# A minibinder against FtsK

The target is the cell division protein FtsK from Bacillaceae.

Target sequence: MSDQYLSDEIAEKHYEEAKEFVIAMQAASVSMMQRRFRIGYMSAAKIIDCLEENGIIGPYEGSKPRKILIQK

Starting binder: DDDDEEDEELLREMQEFAKDLEDSVERAGKAAKKSPDSAPKIKKALAYSESKLDDIMAKVEKSHDVELKKVLSILDSLVDRLFRIAESLL

Co-folded model of the target and the binder:
Amino acid sequence: MSDQYLSDEIAEKHYEEAKEFVIAMQAASVSMMQRRFRIGYMSAAKIIDCLEENGIIGPYEGSKPRKILIQK
Amino acid sequence: DDDDEEDEELLREMQEFAKDLEDSVERAGKAAKKSPDSAPKIKKALAYSESKLDDIMAKVEKSHDVELKKVLSILDSLVDRLFRIAESLL
Repeated sequence: MSDQYLSDEIAEKHYEEAKEFVIAMQAASVSMMQRRFRIGYMSAAKIIDCLEENGIIGPYEGSKPRKILIQK
Repeated sequence: DDDDEEDEELLREMQEFAKDLEDSVERAGKAAKKSPDSAPKIKKALAYSESKLDDIMAKVEKSHDVELKKVLSILDSLVDRLFRIAESLL
């Protein structure tokens, strides 16, 4: 499944910086990715999906924040 | 019918969230100016606010109610202000 998170060029471009940002903020959401990188919903959602697949963040929990599985 | 009742309840939730956000932004702004030690608490408030905003956006997307979309824009602006405060402390 590693090829899936590489299918969106905008998401791929920002992924490593997004990972560092999420760890520093200890928070992750689609909205945060849109704000930080000024990108559309689809690319932001893809970044979040990739972070979850790679074990950086936990699953969607509704109105509760996703868990950040990597500490600084 | 049932959609109108759901939209009315969602509107109340969004208005309550807006009041909480206004308070959070004010407190975060003051705390950040006083000390960078405020960063963990501000980041935590941001995490809850961003997550709640995402959930509300999904619910509003299902509705054609113009009032909900207007209030969503206000919520988004308030969360953006909180985000910028948290970002300034990185």

All structures and changes in binding described here come from prediction, not experiment.

## The edges of the interface

Q: Binder Asp55 hydrogen-bonds to target Tyr60 and rests on Gly62 and Ser63, while binder Leu90 lies against target Phe21, Ala24 and Met25. What follows from Asp55 to Ser with Leu90 to Phe?

A: The pair is predicted to diminish binding greatly. Ser55 keeps only target Ser63, and Phe90 loses target Ala24. The missing hydrogen bond may matter, but neither mutation is tested alone.

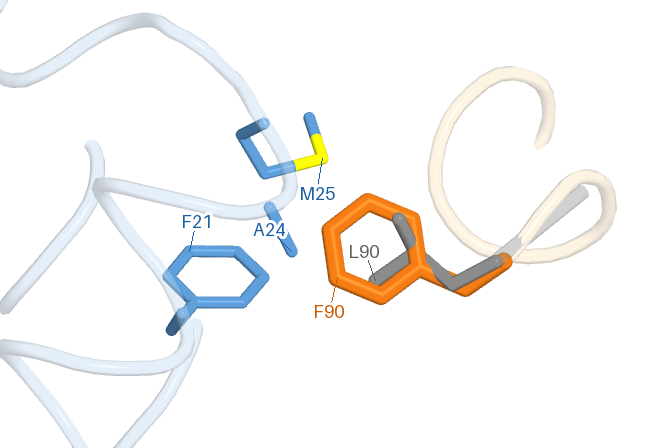
Leu90 to Phe by target Phe21, Ala24 and Met25, with the old side chain gray, the new orange and target residues blue. These views use one predicted model apiece and draw its polar contacts as dashes; the discussion ignores those that don't recur across predictions.

Q: Binder Ala58, in helix 2, has no lasting contact. What does Ala58 to Arg do?

A: It is predicted to boost binding, and this variant becomes the incumbent, the best design so far. Arg58 packs against and hydrogen-bonds to target Tyr60. Its added reach probably outweighs any repulsion from nearby target Arg66.

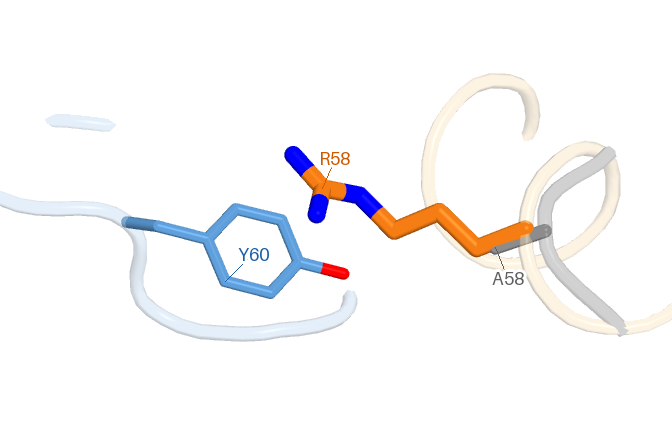
Ala58 to Arg beside target Tyr60.

## The binder's helices

Q: Binder Ala47 touches target Pro65, Met57 has no regular partner, and Asp76 forms a salt bridge and backbone hydrogen bond with target Arg35. How do Ala47 to Met, Met57 to Arg and Asp76 to Ser fare together?

A: They are predicted to destabilize the complex severely, and the binder cannot be placed reliably. Crowding at 47 or the lost charge at 76 could be responsible.

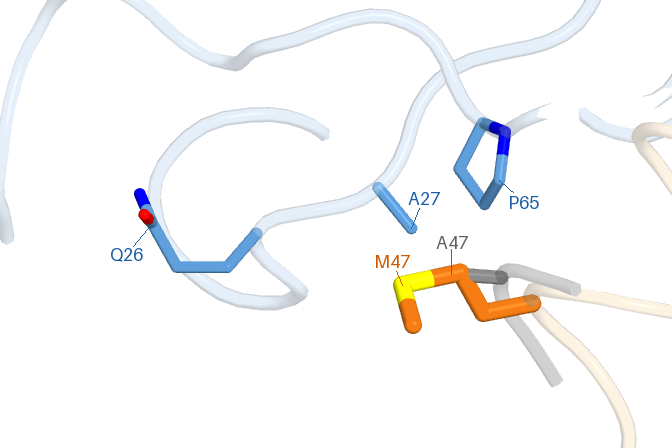
Ala47 to Met near target Gln26, Ala27 and Pro65.

Q: Binder Tyr48 leans on target Pro65, and Ser51 on target Lys64 and Pro65. What about Tyr48 to Glu with Ser51 to Tyr?

A: This variant is predicted to diminish binding sharply. Glu48 finds no stable partner. Tyr51 spreads over target Ser63 through Pro65, while binder Asp55 leaves target Gly62 and Ser63, suggesting that the ring displaces the loop.

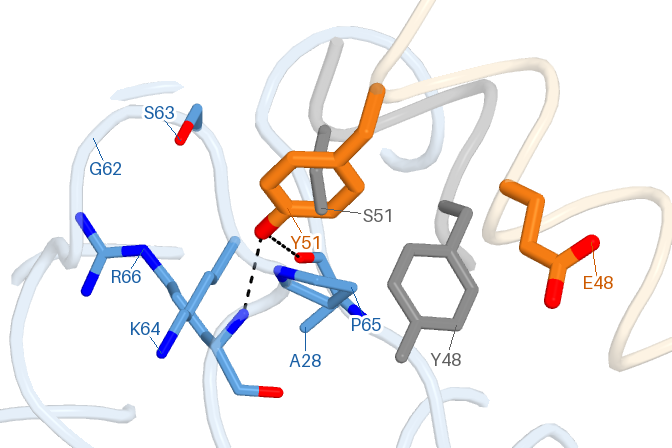
Ser51 to Tyr and Tyr48 to Glu along target Gly62 through Arg66.

Q: Binder Asp54 hydrogen-bonds to the backbone of target Val30 and Ser31. Suppose Asp54 to Asn joins Tyr48 to Phe and Ser51 to Asp, both at residues touching target Pro65?

A: The trio is predicted to destabilize the complex greatly, leaving no trustworthy arrangement. Backbone NH groups favor a carboxylate, so the neutral Asn54 is one suspect among the three.

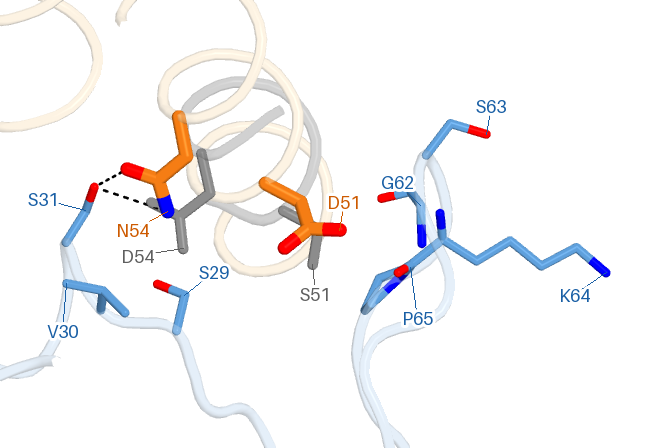
Ser51 to Asp and Asp54 to Asn near target Ser29 through Ser31 and Gly62 through Pro65.

Q: Binder Ala28, in helix 1, makes no consistent contact. Does Ala28 to Gln matter?

A: It is predicted to diminish binding. Gln28 also stays clear of the target, so the contacts offer no explanation.

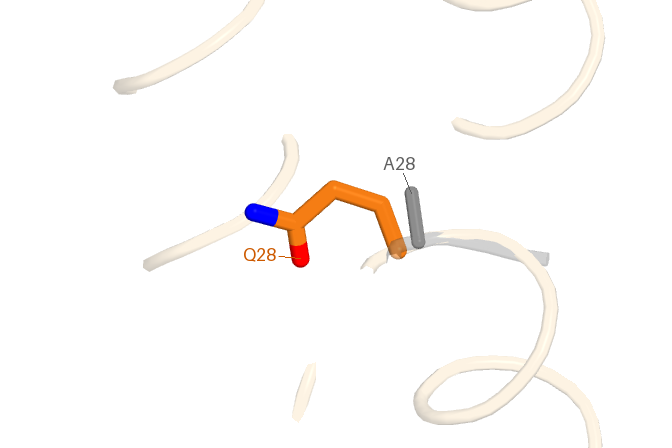
Ala28 to Gln, with no target residue close enough to draw.

## Around target Met32 and Arg35

Q: Binder Glu50 hydrogen-bonds to target Ser31, touches Met32 and forms a salt bridge with Arg35; binder Glu61 has no persistent contact. What comes of Glu50 to Ser with Glu61 to Ala?

A: Together they are predicted to stabilize the complex, and both enter the incumbent. Ser50 hydrogen-bonds to target Ser29 and keeps Met32, while Ala61 remains uninvolved. Binder Leu46 and Ala86 now meet target Met25, so a smaller residue may allow closer seating, though the credit is shared.

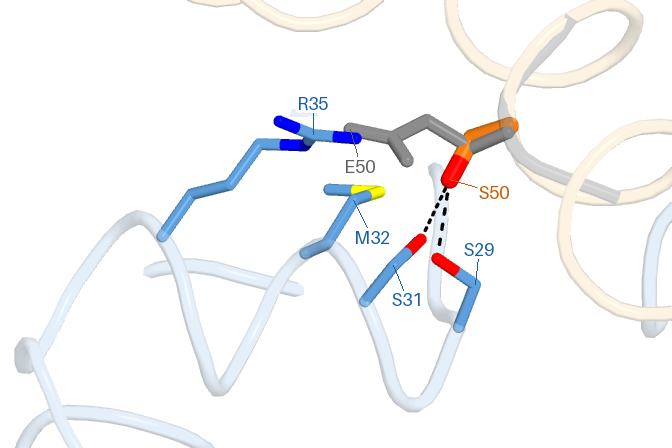
Glu50 to Ser among target Ser29, Ser31, Met32 and Arg35.

Q: Binder Tyr48 now only grazes target Ser63 and Pro65, Leu53 grazes target Ser31 and Arg35, and Met57 has no fixed partner. What happens with Tyr48 to Glu, Leu53 to Glu and Met57 to Lys?

A: The set is predicted to boost binding, and all three are carried forward. Glu53 forms a salt bridge with target Arg35, plausibly replacing the one given up at 50. Glu48 and Lys57 make only glancing contact. Since Glu48 is tolerated here, Tyr51 looks the likelier cause of the earlier decline.

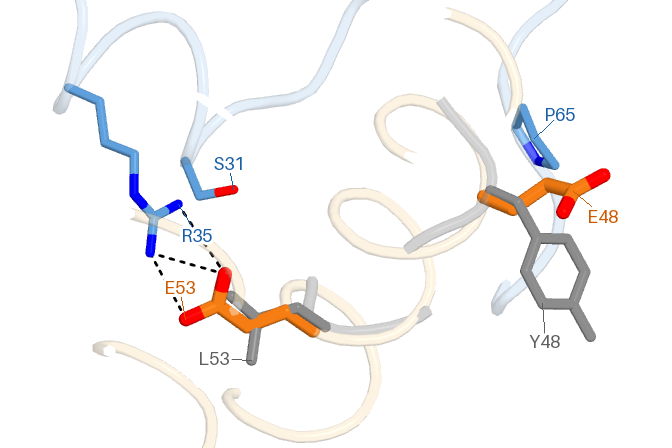
Leu53 to Glu and Tyr48 to Glu with target Ser31, Arg35 and Pro65.

Q: Binder Glu53 pairs with target Arg35, and Phe83 nestles among target Phe21, Met32, Arg35 and Arg36. How do Glu53 to Asp and Phe83 to Tyr compare?

A: This variant is predicted to destabilize the complex. Asp53 keeps the salt bridge and adds a hydrogen bond to target Ser31, but Tyr83 loses target Phe21 and Met32. A hydroxyl may suit that hydrophobic patch poorly, or the shorter acid may shift the helix.

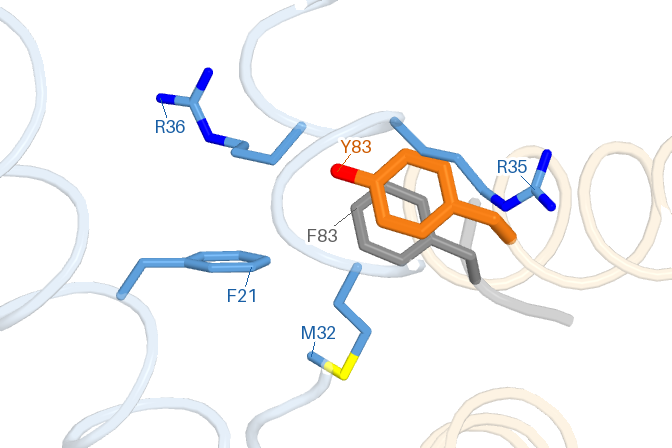
Phe83 to Tyr among target Phe21, Met32, Arg35 and Arg36.

## Against the target's loops

Q: Binder Ala47 touches target Ala27 and Pro65, Ser51 touches target Pro65, and Asp54 hydrogen-bonds to target Val30 and Ser31. What if all turn more hydrophobic, through Ala47 to Val, Ser51 to Ile and Asp54 to Leu?

A: The combination is predicted to diminish binding heavily. Val47 keeps its partners, Ile51 moves to target Ser63, and Leu54 disengages. Leucine's side chain cannot accept hydrogen bonds, which probably contributes.

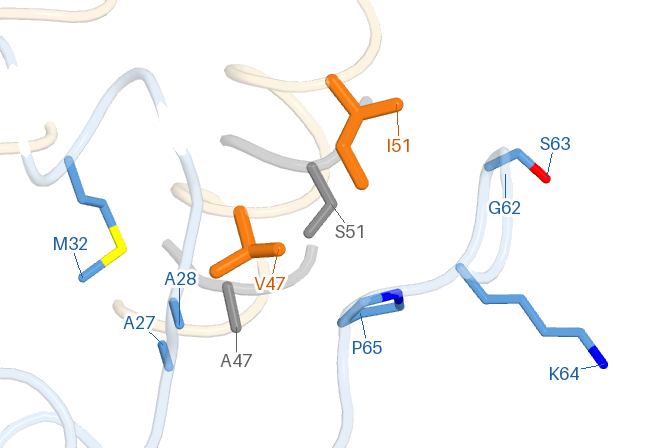
Ser51 to Ile and Ala47 to Val near target Ala27, Ala28, Ser63 and Pro65.

Q: Binder Ser51 rests on target Pro65, and Val79 on target Arg35. Where does Ser51 to Gln with Val79 to Gly lead?

A: Predicted binding is about unchanged, and the incumbent stays. Gln51 hydrogen-bonds to the backbone of target Gly62 and lies along Ser63 through Pro65, while Gly79 hardly reaches target Arg35. A gain and a loss may cancel.

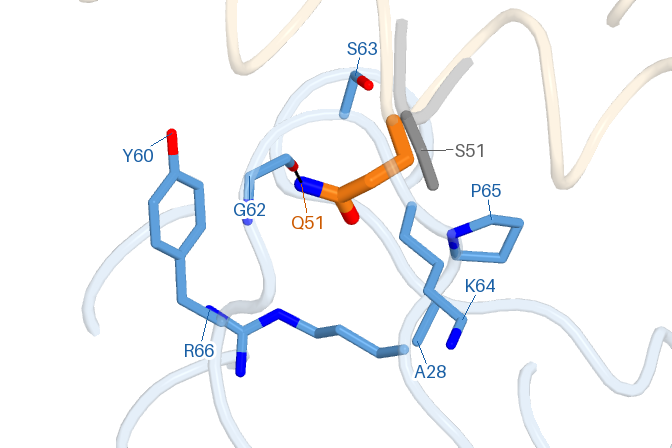
Ser51 to Gln beside target Gly62 through Pro65.

Q: Binder Ala47 and Ser51 both meet target Pro65, and Ala47 also meets target Ala27. What is the effect of Ala47 to Val with Ser51 to Asp?

A: They are predicted to destabilize the complex greatly, even with binder Asp54 intact. Asp51 stays on target Pro65 but Val47 loses it, and the hydrogen bonds from binder Lys43 and Ser50 disappear. Branching at 47 or charge at 51 may disturb the helix's seating.

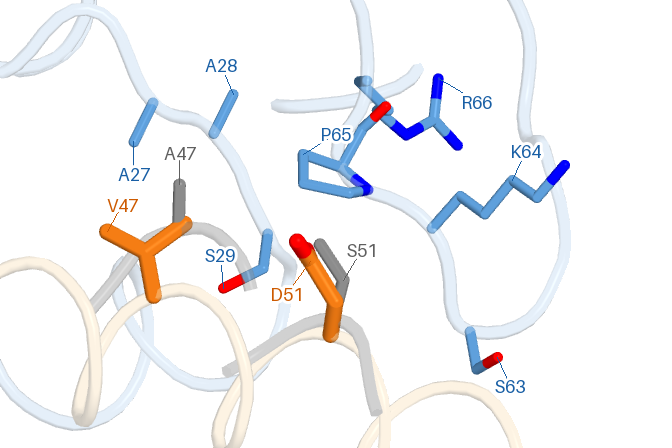
Ser51 to Asp and Ala47 to Val near target Ala27 through Ser29 and Ser63 through Arg66.

## Binder positions 52 and 53 and helix 3

Q: Binder Glu53 has a salt bridge to target Arg35. What does Glu53 to Asn do alone?

A: It is predicted to diminish binding. The shorter, neutral Asn53 only brushes target Arg35, and binder Asp80 stops packing there too. This suggests the salt bridge is useful.

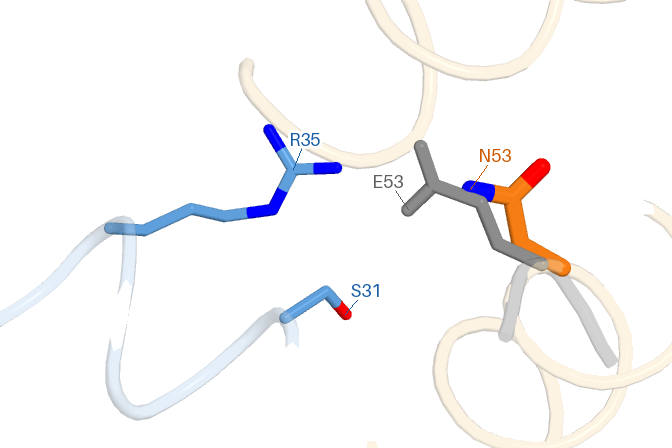
Glu53 to Asn near target Ser31 and Arg35.

Q: Binder Glu53 and Val79 both engage target Arg35, while Glu87 skims target Met25 and Arg36. What about Glu53 to Leu, Val79 to Trp and Glu87 to Leu?

A: Predicted binding holds roughly level, so none is kept. Leu53 has no salt bridge, but Trp79 covers target Ser31, Met32 and Arg35, and Leu87 reaches target Phe21. The added packing may compensate.

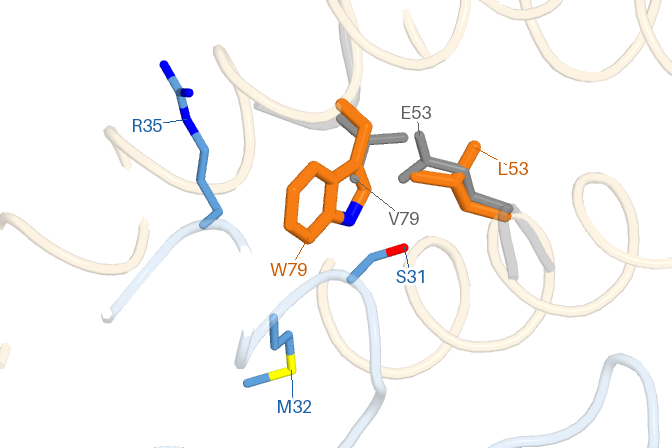
Val79 to Trp and Glu53 to Leu by target Ser31, Met32 and Arg35.

Q: Binder Lys52 shares a backbone-to-backbone hydrogen bond with target Ser63. How does Lys52 to Ile fare?

A: It is predicted to leave binding much the same, and the incumbent remains. Ile52 scarcely meets target Ser63, but binder Ser51 picks up a hydrogen bond to that backbone, perhaps making up the difference.

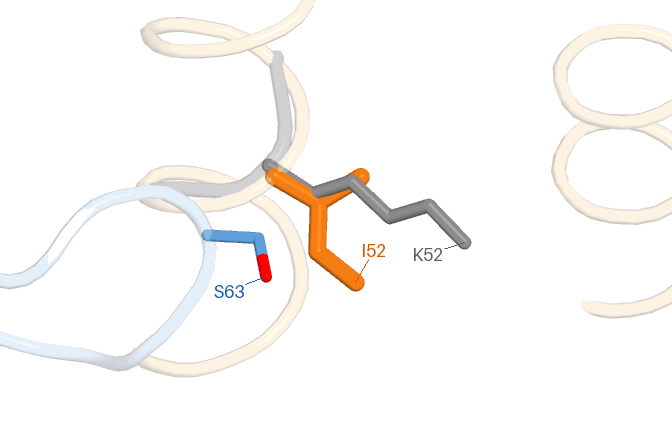
Lys52 to Ile next to target Ser63.

Q: What happens when Glu53 to Trp replaces the binder acid paired with target Arg35?

A: This is predicted to destabilize the complex severely, and no dependable binding geometry emerges. Lost charge alone seems insufficient, since asparagine costs less; the bulky ring probably crowds the site.

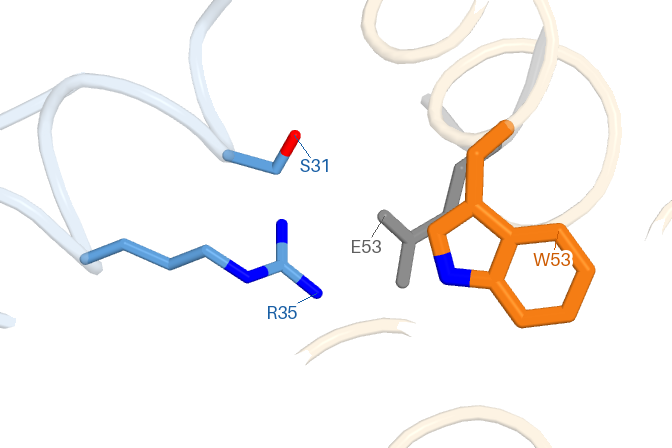
Glu53 to Trp, laid onto the incumbent's pose, near target Ser31 and Arg35.

## The whole interface

The best design carries Tyr48 to Glu, Glu50 to Ser, Leu53 to Glu, Met57 to Lys, Ala58 to Arg and Glu61 to Ala. It is predicted to bind far better than the start, with a confidently modelled interface.

Final binder: DDDDEEDEELLREMQEFAKDLEDSVERAGKAAKKSPDSAPKIKKALAESSSKEDDIKRKVAKSHDVELKKVLSILDSLVDRLFRIAESLL

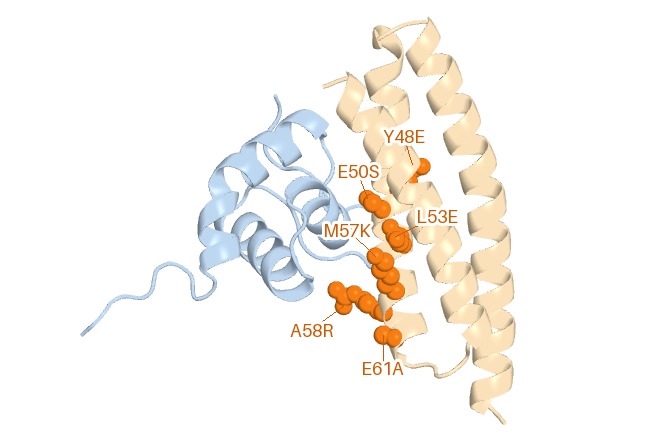
The final complex, with the target pale blue, the binder pale orange and changed side chains as orange spheres.

The predictions favor acids at binder positions 53, 76 and 80 around target Arg35, and Asp54 against the backbone of target Val30 and Ser31. Target Tyr60 suits binder Asp55 and Arg58. Hydrophobic binder residues Leu46, Phe83, Ala86 and Leu90 cover the patch formed by target Phe21, Met25 and Met32. Small side chains suit binder positions 47, 50 and 51, although flexible glutamine appears tolerable at 51.

The predictions weigh against tryptophan at 53, and against removing its charge without adding packing elsewhere. On evidence from combined mutations only, they also disfavor enlarging Ala47, placing aromatic, branched or acidic residues at 51, replacing Asp54 or Asp55, and adding a hydroxyl to Phe83.